A site made of helices and the loops beside them poses a mixed chemical problem. Leucine, alanine and tyrosine offer nonpolar surface, but they lie among lysines, arginines and glutamates, so a binder has to cover the former while accommodating the charges around them. The target here is the CRISPR-associated protein Cse2 from Enterobacterales, and the binder is a 121-residue nanobody. All structures are modeled, and every effect on binding is a prediction drawn from them.

Target sequence: MNGELKIGQAIACAFKEGNQSEQAKARLRLLLACEDTEETCRILRPLLSLIQSRVKQSLDYAALLEDLFWFHENASSKKARWVQQFYHNPDEKNQGEA

Starting nanobody: QVQLQESGGGLVQAGGSLRLSCAASRSNSEIFGTNWYRQPPGMQRELVATIILDGSTSYADSVKGRFTISRDRARNTVYLQMNSLKPEDTGVYYCNAIALNRRTRPVDEYWGQGTQVTVSS

A model of the two together, with the target as the first chain:
């Protein structure tokens, strides 16, 4: 049951204001502040629960697991990708909906 | 921690070009991404372009093909090359950085003070 939504996109989508939501930005920033995979997983657990409750599109769990598997090798690159996903969602405008 | 200063704004005729600069202070911070936003008169700020740590770029649909974001690592500066300018591009342009403070570990958002771009018809 793997979807197409990337974790950065999913964080933005979980909030009405999308990538301009201060709550969404705060959640992203907590994730970006993690230094290792264990800390990242602890932050991700409640975040994934929130996403599942608010976002209809299925998360790309395979992509997220791959990011976590290689996290120790290239954490800064993975974090940068999550930032790009957060700000530029190709399936949805990052402006508020009417 | 990170200080950002925009420059390069001004008055230009429709069809013209400008290059905006966003100079970042030296710091103990790791910048994951730099955004350009614009705020048209009387409207909300809107995201224009992003460049991330590995150099990858993304653009709002309204500027694709006309604007190019780039980075000069040696000068600690991010640029926005704006071509084929339209009156609708008028607004205050802000740069914004998402950065980790390596000493205290918060990731935070930093903003410049903005530079005015005015496109006359």
């Amino acid at each position: 049951m793997n979807g197409e939504l990337k974790i950065g996109q999913a964080i933005a989508c979980a909030f009405k204001e999308g990538n301009q939501s201060e709550q969404a930005k705060a959640r992203l920033r907590l994730l970006l502040a993690c230094e290792d995979t264990e800390e990242t997983c602890r932050i991700l657990r409640p975040l994934l629960s929130l996403i599942q409750s608010r976002v209809k599109q299925s998360l790309d769990y395979a992509a997220l697991l791959e990011d976590l598997f290689w996290f120790h090798e290239n954490a800064s690159s993975k974090k940068a990708r999550w930032v790009q996903q957060f700000y530029h969602n190709p399936d949805e405008k990052n402006q508020g909906e009417a | 921690q990170v200080q950002l200063q925009e420059s390069g704004g001004g008055l230009v005729q429709a069809g013209g070009s400008l290059r905006l600069s966003c100079a970042a202070s030296r710091s103990n911070s790791e910048i994951f991404g730099t955004n350009w936003y614009r705020q048209p008169p009387g409207m909300q700020r809107e995201l224009v372009a992003t460049i991330i740590l590995d150099g990858s770029t993304s653009y709002a649909d309204s500027v694709k093909g006309r604007f190019t974001i780039s980075r000069d690592r040696a000068r600690n500066t991010v640029y926005l090359q704006m071509n084929s300018l339209k009156p609708e591009d008028t607004g205050v342009y802000y740069c914004n950085a998402i950065a980790l403070n390596r000493r205290t570990r918060p990731v935070d958002e930093y903003w410049g003070q903005g530079t005015q771009v005015t496109v006359s018809s």

Numbering runs sequentially along each chain, without an antibody scheme. Each design is built on and compared with the baseline, the best sequence so far. Replacements are always in the binder.

The first design changes Asp54 to Tyr in CDR2, where the aspartate forms a salt bridge with the target's Arg81. The Tyr54 form is predicted to grip the target far less tightly. The model cannot place it with confidence, so its contacts are unknown. A large aromatic ring may simply not fit where a short side chain sits.

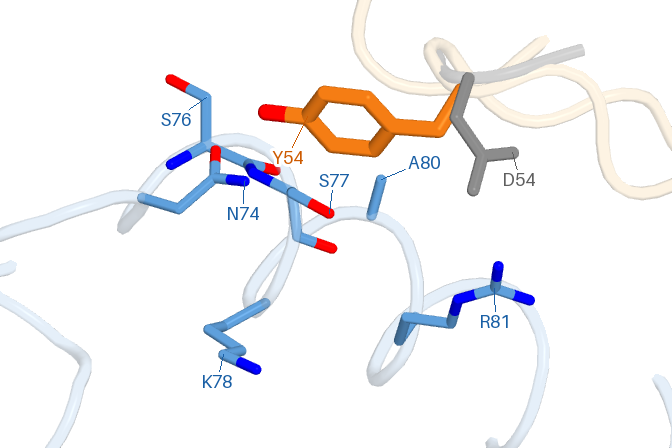
Asp54 to Tyr, overlaid on the earlier pose near Ser77 and Arg81, with the old side chain gray, the new one orange and target residues blue. Only one of the repeated predictions is pictured each time, with dashes for its possible hydrogen bonds; the text counts only contacts that most of the models share.

Two CDR3 replacements come next, Arg105 to Gly and Val107 to Pro. Arg105 has no steady partner, while Val107 rests against the target's Arg29, Leu32 and Ala33. Predicted binding after this pair is sharply reduced, and no reliable pose emerges. Glycine loosens a backbone and proline constrains it, so either could reshape the loop.

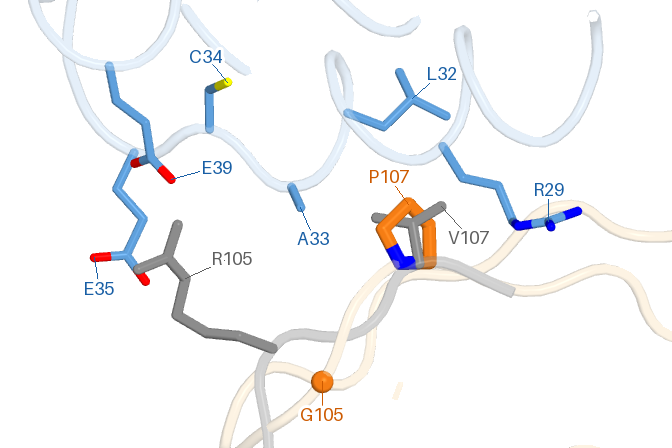
Arg105 to Gly and Val107 to Pro, with target Arg29, Leu32, Ala33 and Glu35.

Asn35 to Phe in CDR1 is paired with Ile98 to Tyr in CDR3. Asn35 grazes the target's Tyr87, and Ile98 packs against it. In the model, the pair severely impairs binding and leaves the placement uncertain. Two new rings may crowd Tyr87, though either alone could be responsible.

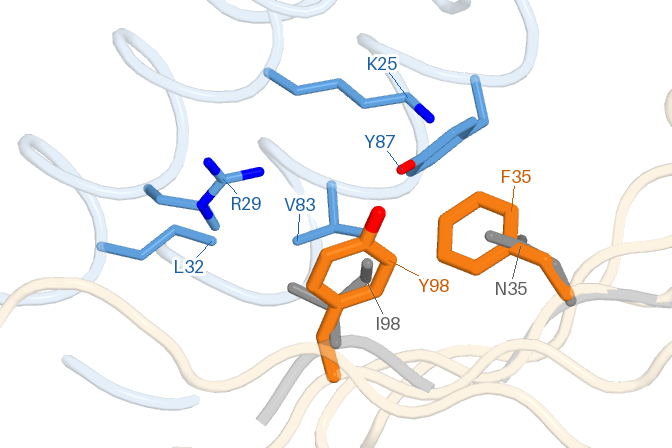
Asn35 to Phe and Ile98 to Tyr, overlaid on the earlier pose near target Val83 and Tyr87.

Thr50 to His alters a CDR2 residue that both hydrogen-bonds to and lies against the target's His88. According to the structural model, it greatly decreases binding, with no dependable pose. Histidine can also hydrogen-bond, but its ring probably cannot do so within the space threonine occupies.

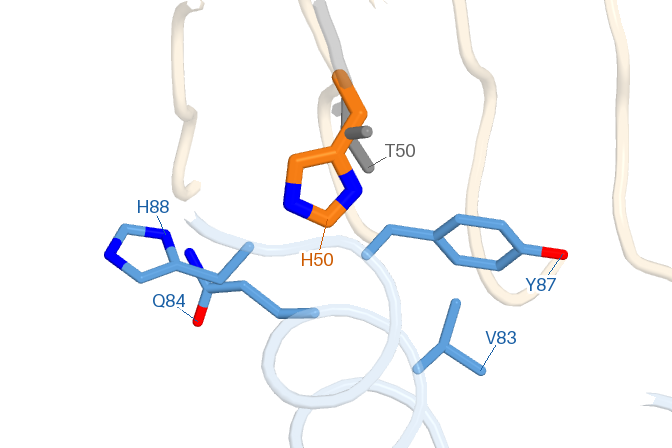
Thr50 to His, with target Gln84, Tyr87 and His88.

Leu53 to Val shortens a CDR2 side chain that leans on the target's Ser76. This variant is expected to be a much weaker binder than the baseline, and its position is unresolved. Valine is still nonpolar, which suggests that leucine's reach or shape matters.

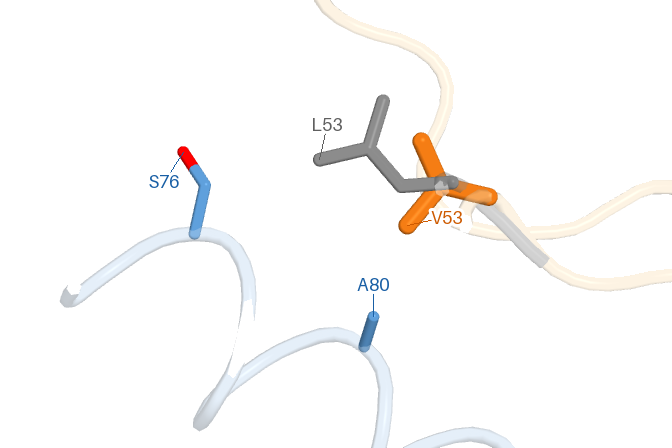
Leu53 to Val, with target Ser76 and Ala80.

Another design combines Leu53 to Ile, at the same Ser76 contact, with Asp108 to Asn in CDR3, where the aspartate brushes the target's Arg29. This sequence is predicted to bind far more loosely, again without a trustworthy pose. Isoleucine matches leucine in size but branches next to the backbone, as valine does. That makes shape a suspect, although the second replacement clouds the comparison.

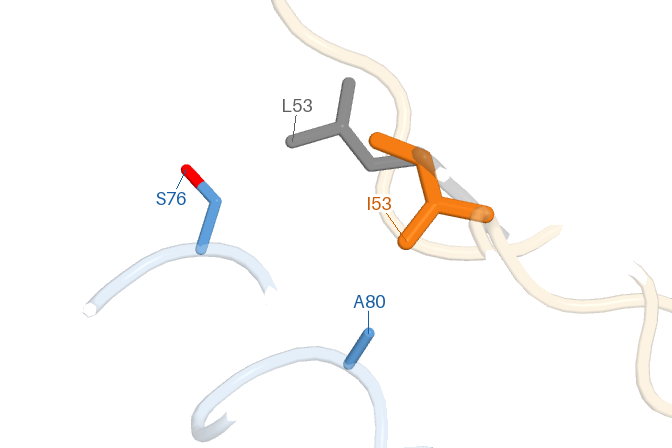
Leu53 to Ile, with target Ser76 and Ala80.

Phe32 to Leu changes a CDR1 residue whose ring lies against the target's Leu32, Ser76 and Lys79. The leucine form has a much weaker computed grip and no well-defined placement. A broad, flat ring may be needed to span these residues, which come from distant parts of the target sequence.

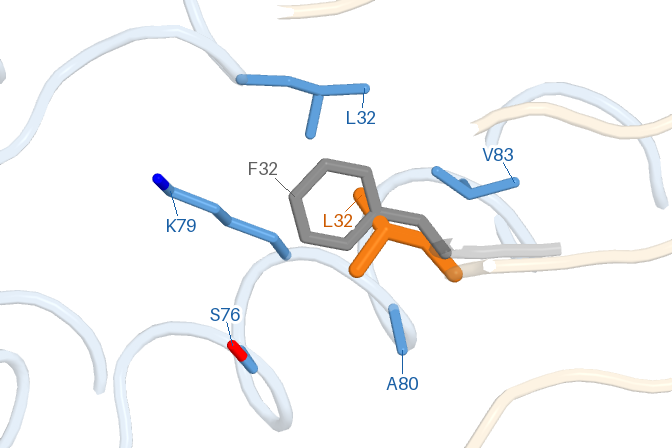
Phe32 to Leu, with target Leu32, Ser76 and Lys79.

Ser56 to Gly and Val107 to Ala trim two side chains. Ser56, in CDR2, hydrogen-bonds to the target's Arg81, and Val107 covers Arg29, Leu32 and Ala33. Predicted binding is about unchanged, and the baseline stays. Gly56 only skims Gln84. Ala107 loses Ala33 but still meets Arg29 and Leu32, and its backbone hydrogen-bonds to Arg29. Either both original side chains are dispensable or gains offset losses.

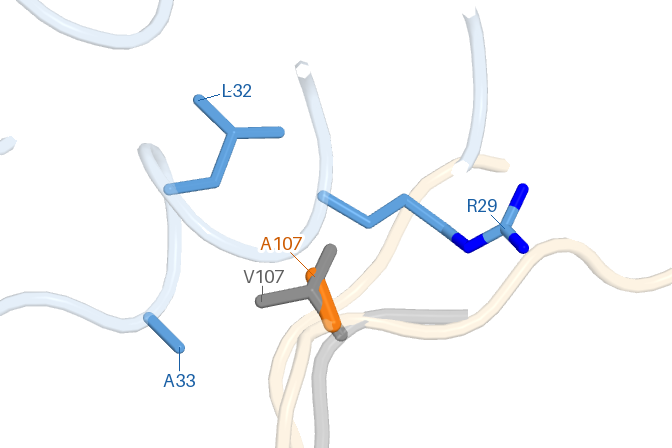
Val107 to Ala, with target Arg29, Leu32 and Ala33.

The next design pairs Ser56 to Glu with Asp108 to Asn, changing the residue that hydrogen-bonds to the target's Arg81 and the one that brushes Arg29. Together they improve modeled binding, and both enter the baseline. Glu56 makes only glancing contact with Arg81 and Gln84, Asn108 still brushes Arg29, and the binder's Asp54 gains a hydrogen bond to Ser77. CDR2 may have settled differently, but neither replacement can be credited alone. Since Asn108 is tolerated here, Ile53 becomes the likelier cause of the earlier loss.

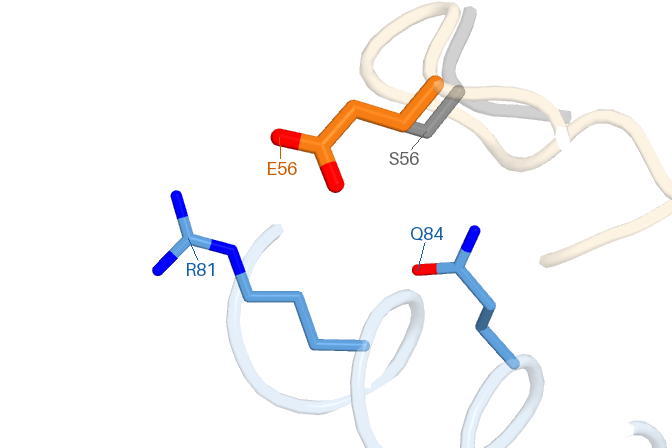
Ser56 to Glu, with target Arg81 and Gln84.

Asp54 to Thr follows. In this baseline, the aspartate hydrogen-bonds to the target's Ser77 and sits against it. The model indicates that the replacement increases binding, and it is carried forward. Thr54 keeps the packing but not the hydrogen bond, so the contacts do not explain the gain. Set beside the tyrosine result, it suggests that compactness matters more here than negative charge.

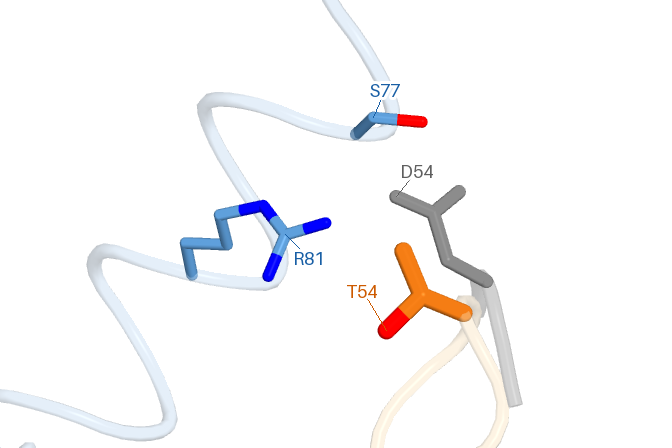
Asp54 to Thr, with target Ser77 and Arg81.

Glu30 to Asp removes one methylene from a CDR1 side chain that hydrogen-bonds to the target's Ser76. The variant is a far weaker predicted binder than the baseline. Asp30 holds no steady contact with the target. The charge is the same, so the shorter side chain probably fails to reach the serine.

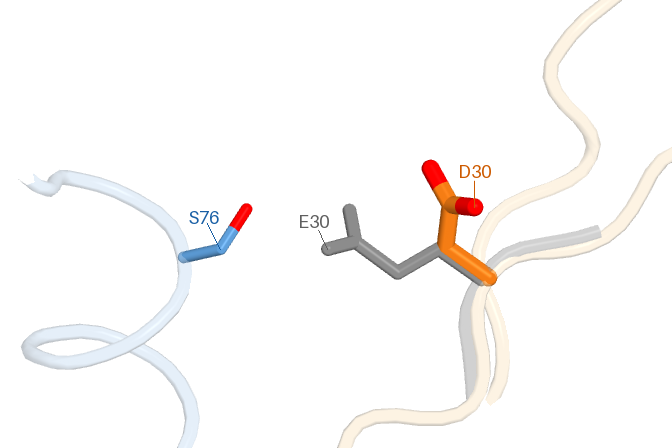
Glu30 to Asp, with target Ser76.

Gly55 to Asn and Thr57 to Asn are made together in CDR2. Gly55 shares a backbone hydrogen bond with the target's Gly96. Thr57 bonds to Gln84 through its backbone, and both hydrogen-bonds to and packs against Asn94. The new sequence is computed to bind about as tightly, and is not adopted. Asn55 has no steady partner and Asn57 just grazes Gln84, while the binder's Leu53 gains contact with Ala80. The lost bonds to the target's tail, which may be mobile, seem to be worth little.

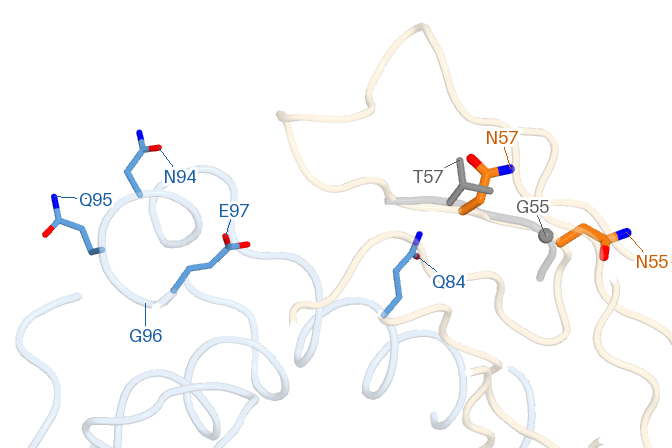
Gly55 to Asn and Thr57 to Asn, with target Gln84, Asn94 and Gly96.

Thr57 to Gly, made alone, strips the side chain from that same contact with the target's Gln84 and Asn94. The glycine form is expected to grip about as tightly, so the baseline stands. Gly57 hardly reaches Gln84 and Thr54 leaves Ser77, but Glu56 now lies against Gln84 and hydrogen-bonds to it. The loop appears able to trade one polar contact for another.

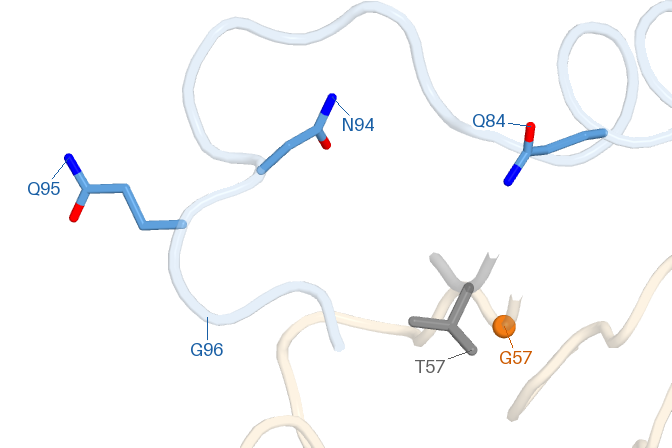
Thr57 to Gly, with target Gln84 and Asn94.

Phe32 to Tyr adds a hydroxyl to the ring that meets the target's Leu32, Ser76 and Lys79. Modeled binding is essentially unchanged, and phenylalanine is retained. Tyr32 keeps all three partners. Given the leucine result, the ring appears to be what counts, with the hydroxyl adding nothing evident.

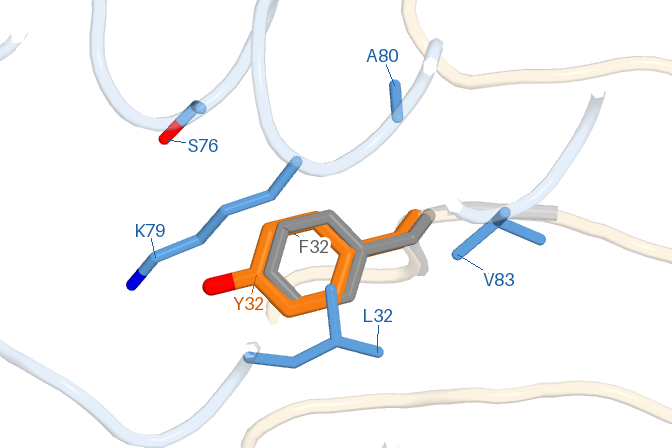
Phe32 to Tyr, with target Leu32, Ser76 and Lys79.

Pro106 to Ile changes a CDR3 residue with no steady target contact. It is predicted to improve binding and joins the baseline. Ile106 has no steady contact either, and the binder's Phe32 loses its packing on Ser76, so the contacts offer no explanation. Removing proline's backbone constraint may let CDR3 sit more favorably.

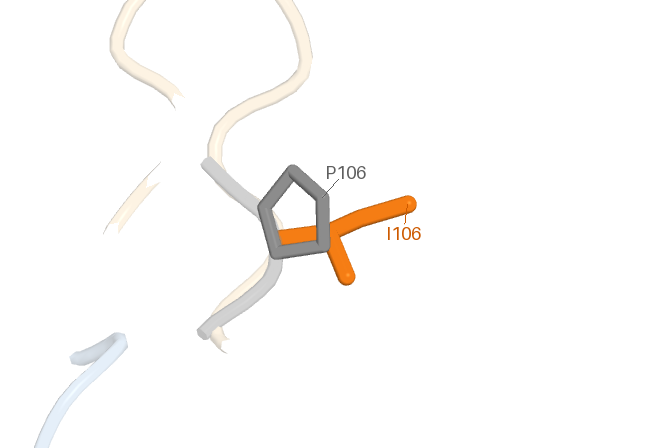
Pro106 to Ile, with no target residue close enough to be drawn.

Gly33 to Val in CDR1 is combined with Leu53 to Tyr. Gly33 lightly touches the target's Val83, and Leu53 rests on Ser76. According to the model, binding falls steeply, and no convincing pose is found. Both replacements add bulk close to the target, and either could obstruct the fit.

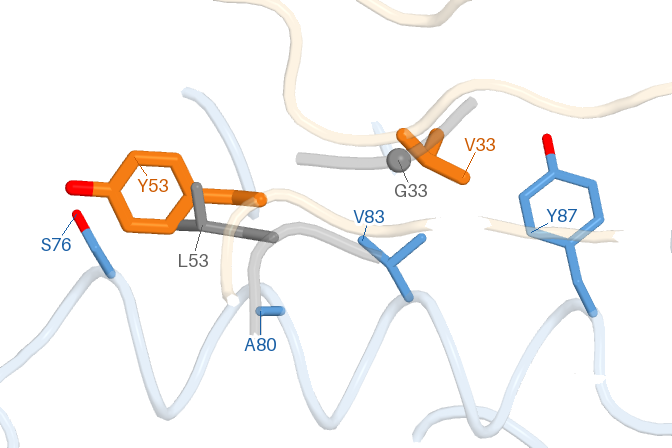
Gly33 to Val and Leu53 to Tyr, with target Ser76, Ala80 and Val83.

Leu53 to Gly with Val107 to Thr removes the side chain at the target's Ser76 and puts a hydroxyl on the one facing Arg29, Leu32 and Ala33. This variant is predicted to be a much weaker binder, with no settled pose. Losing leucine fits the other results at position 53, but a polar group beside the target's Leu32 could also be costly.

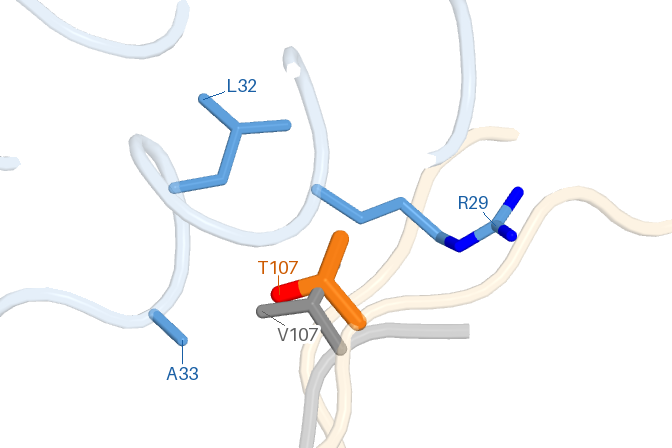
Val107 to Thr, with target Arg29, Leu32 and Ala33.

The best design overall carries Asp54 to Thr, Ser56 to Glu, Pro106 to Ile and Asp108 to Asn. Its predicted binding is far better than the starting nanobody's, and its modeled interface is moderately confident.

Final nanobody: QVQLQESGGGLVQAGGSLRLSCAASRSNSEIFGTNWYRQPPGMQRELVATIILTGETSYADSVKGRFTISRDRARNTVYLQMNSLKPEDTGVYYCNAIALNRRTRIVNEYWGQGTQVTVSS

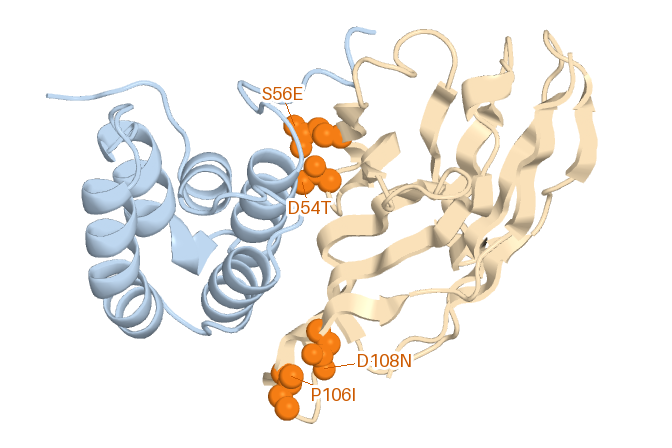
The final complex, with the target pale blue, the binder pale orange and side chains that differ from the start as orange spheres.

For this target, the predictions favor preserving a closely fitted core. Position 30 needs glutamate's reach to the target's Ser76, position 32 an aromatic ring against Leu32 and Lys79, and position 50 a small hydrogen-bonding side chain, threonine, at His88. Leucine is best kept at 53, since every design that changes it fares far worse. Asn35 and Ile98 suit the target's Tyr87, and a small nonpolar residue at 107 suits the patch around Arg29 and Leu32.

Other contacts in the final model are never varied, so their worth is unknown. Leu47 meets the target's Tyr87 and His88, Ile52 covers Ala80, Arg81 and Gln84, Tyr37 and Ser58 hydrogen-bond to Gln20 and Gln84, and Glu109 forms a salt bridge with Lys25. Arg105, changed only in a pair, now forms one with Glu35.

The predicted gains lie around the core: compact threonine at 54, isoleucine at 106, and Glu56 together with Asn108. Positions 55 and 57 appear tolerant. The models argue against shortening Glu30, removing the ring at 32, or crowding rings into 50, 54 or the pair of positions facing Tyr87.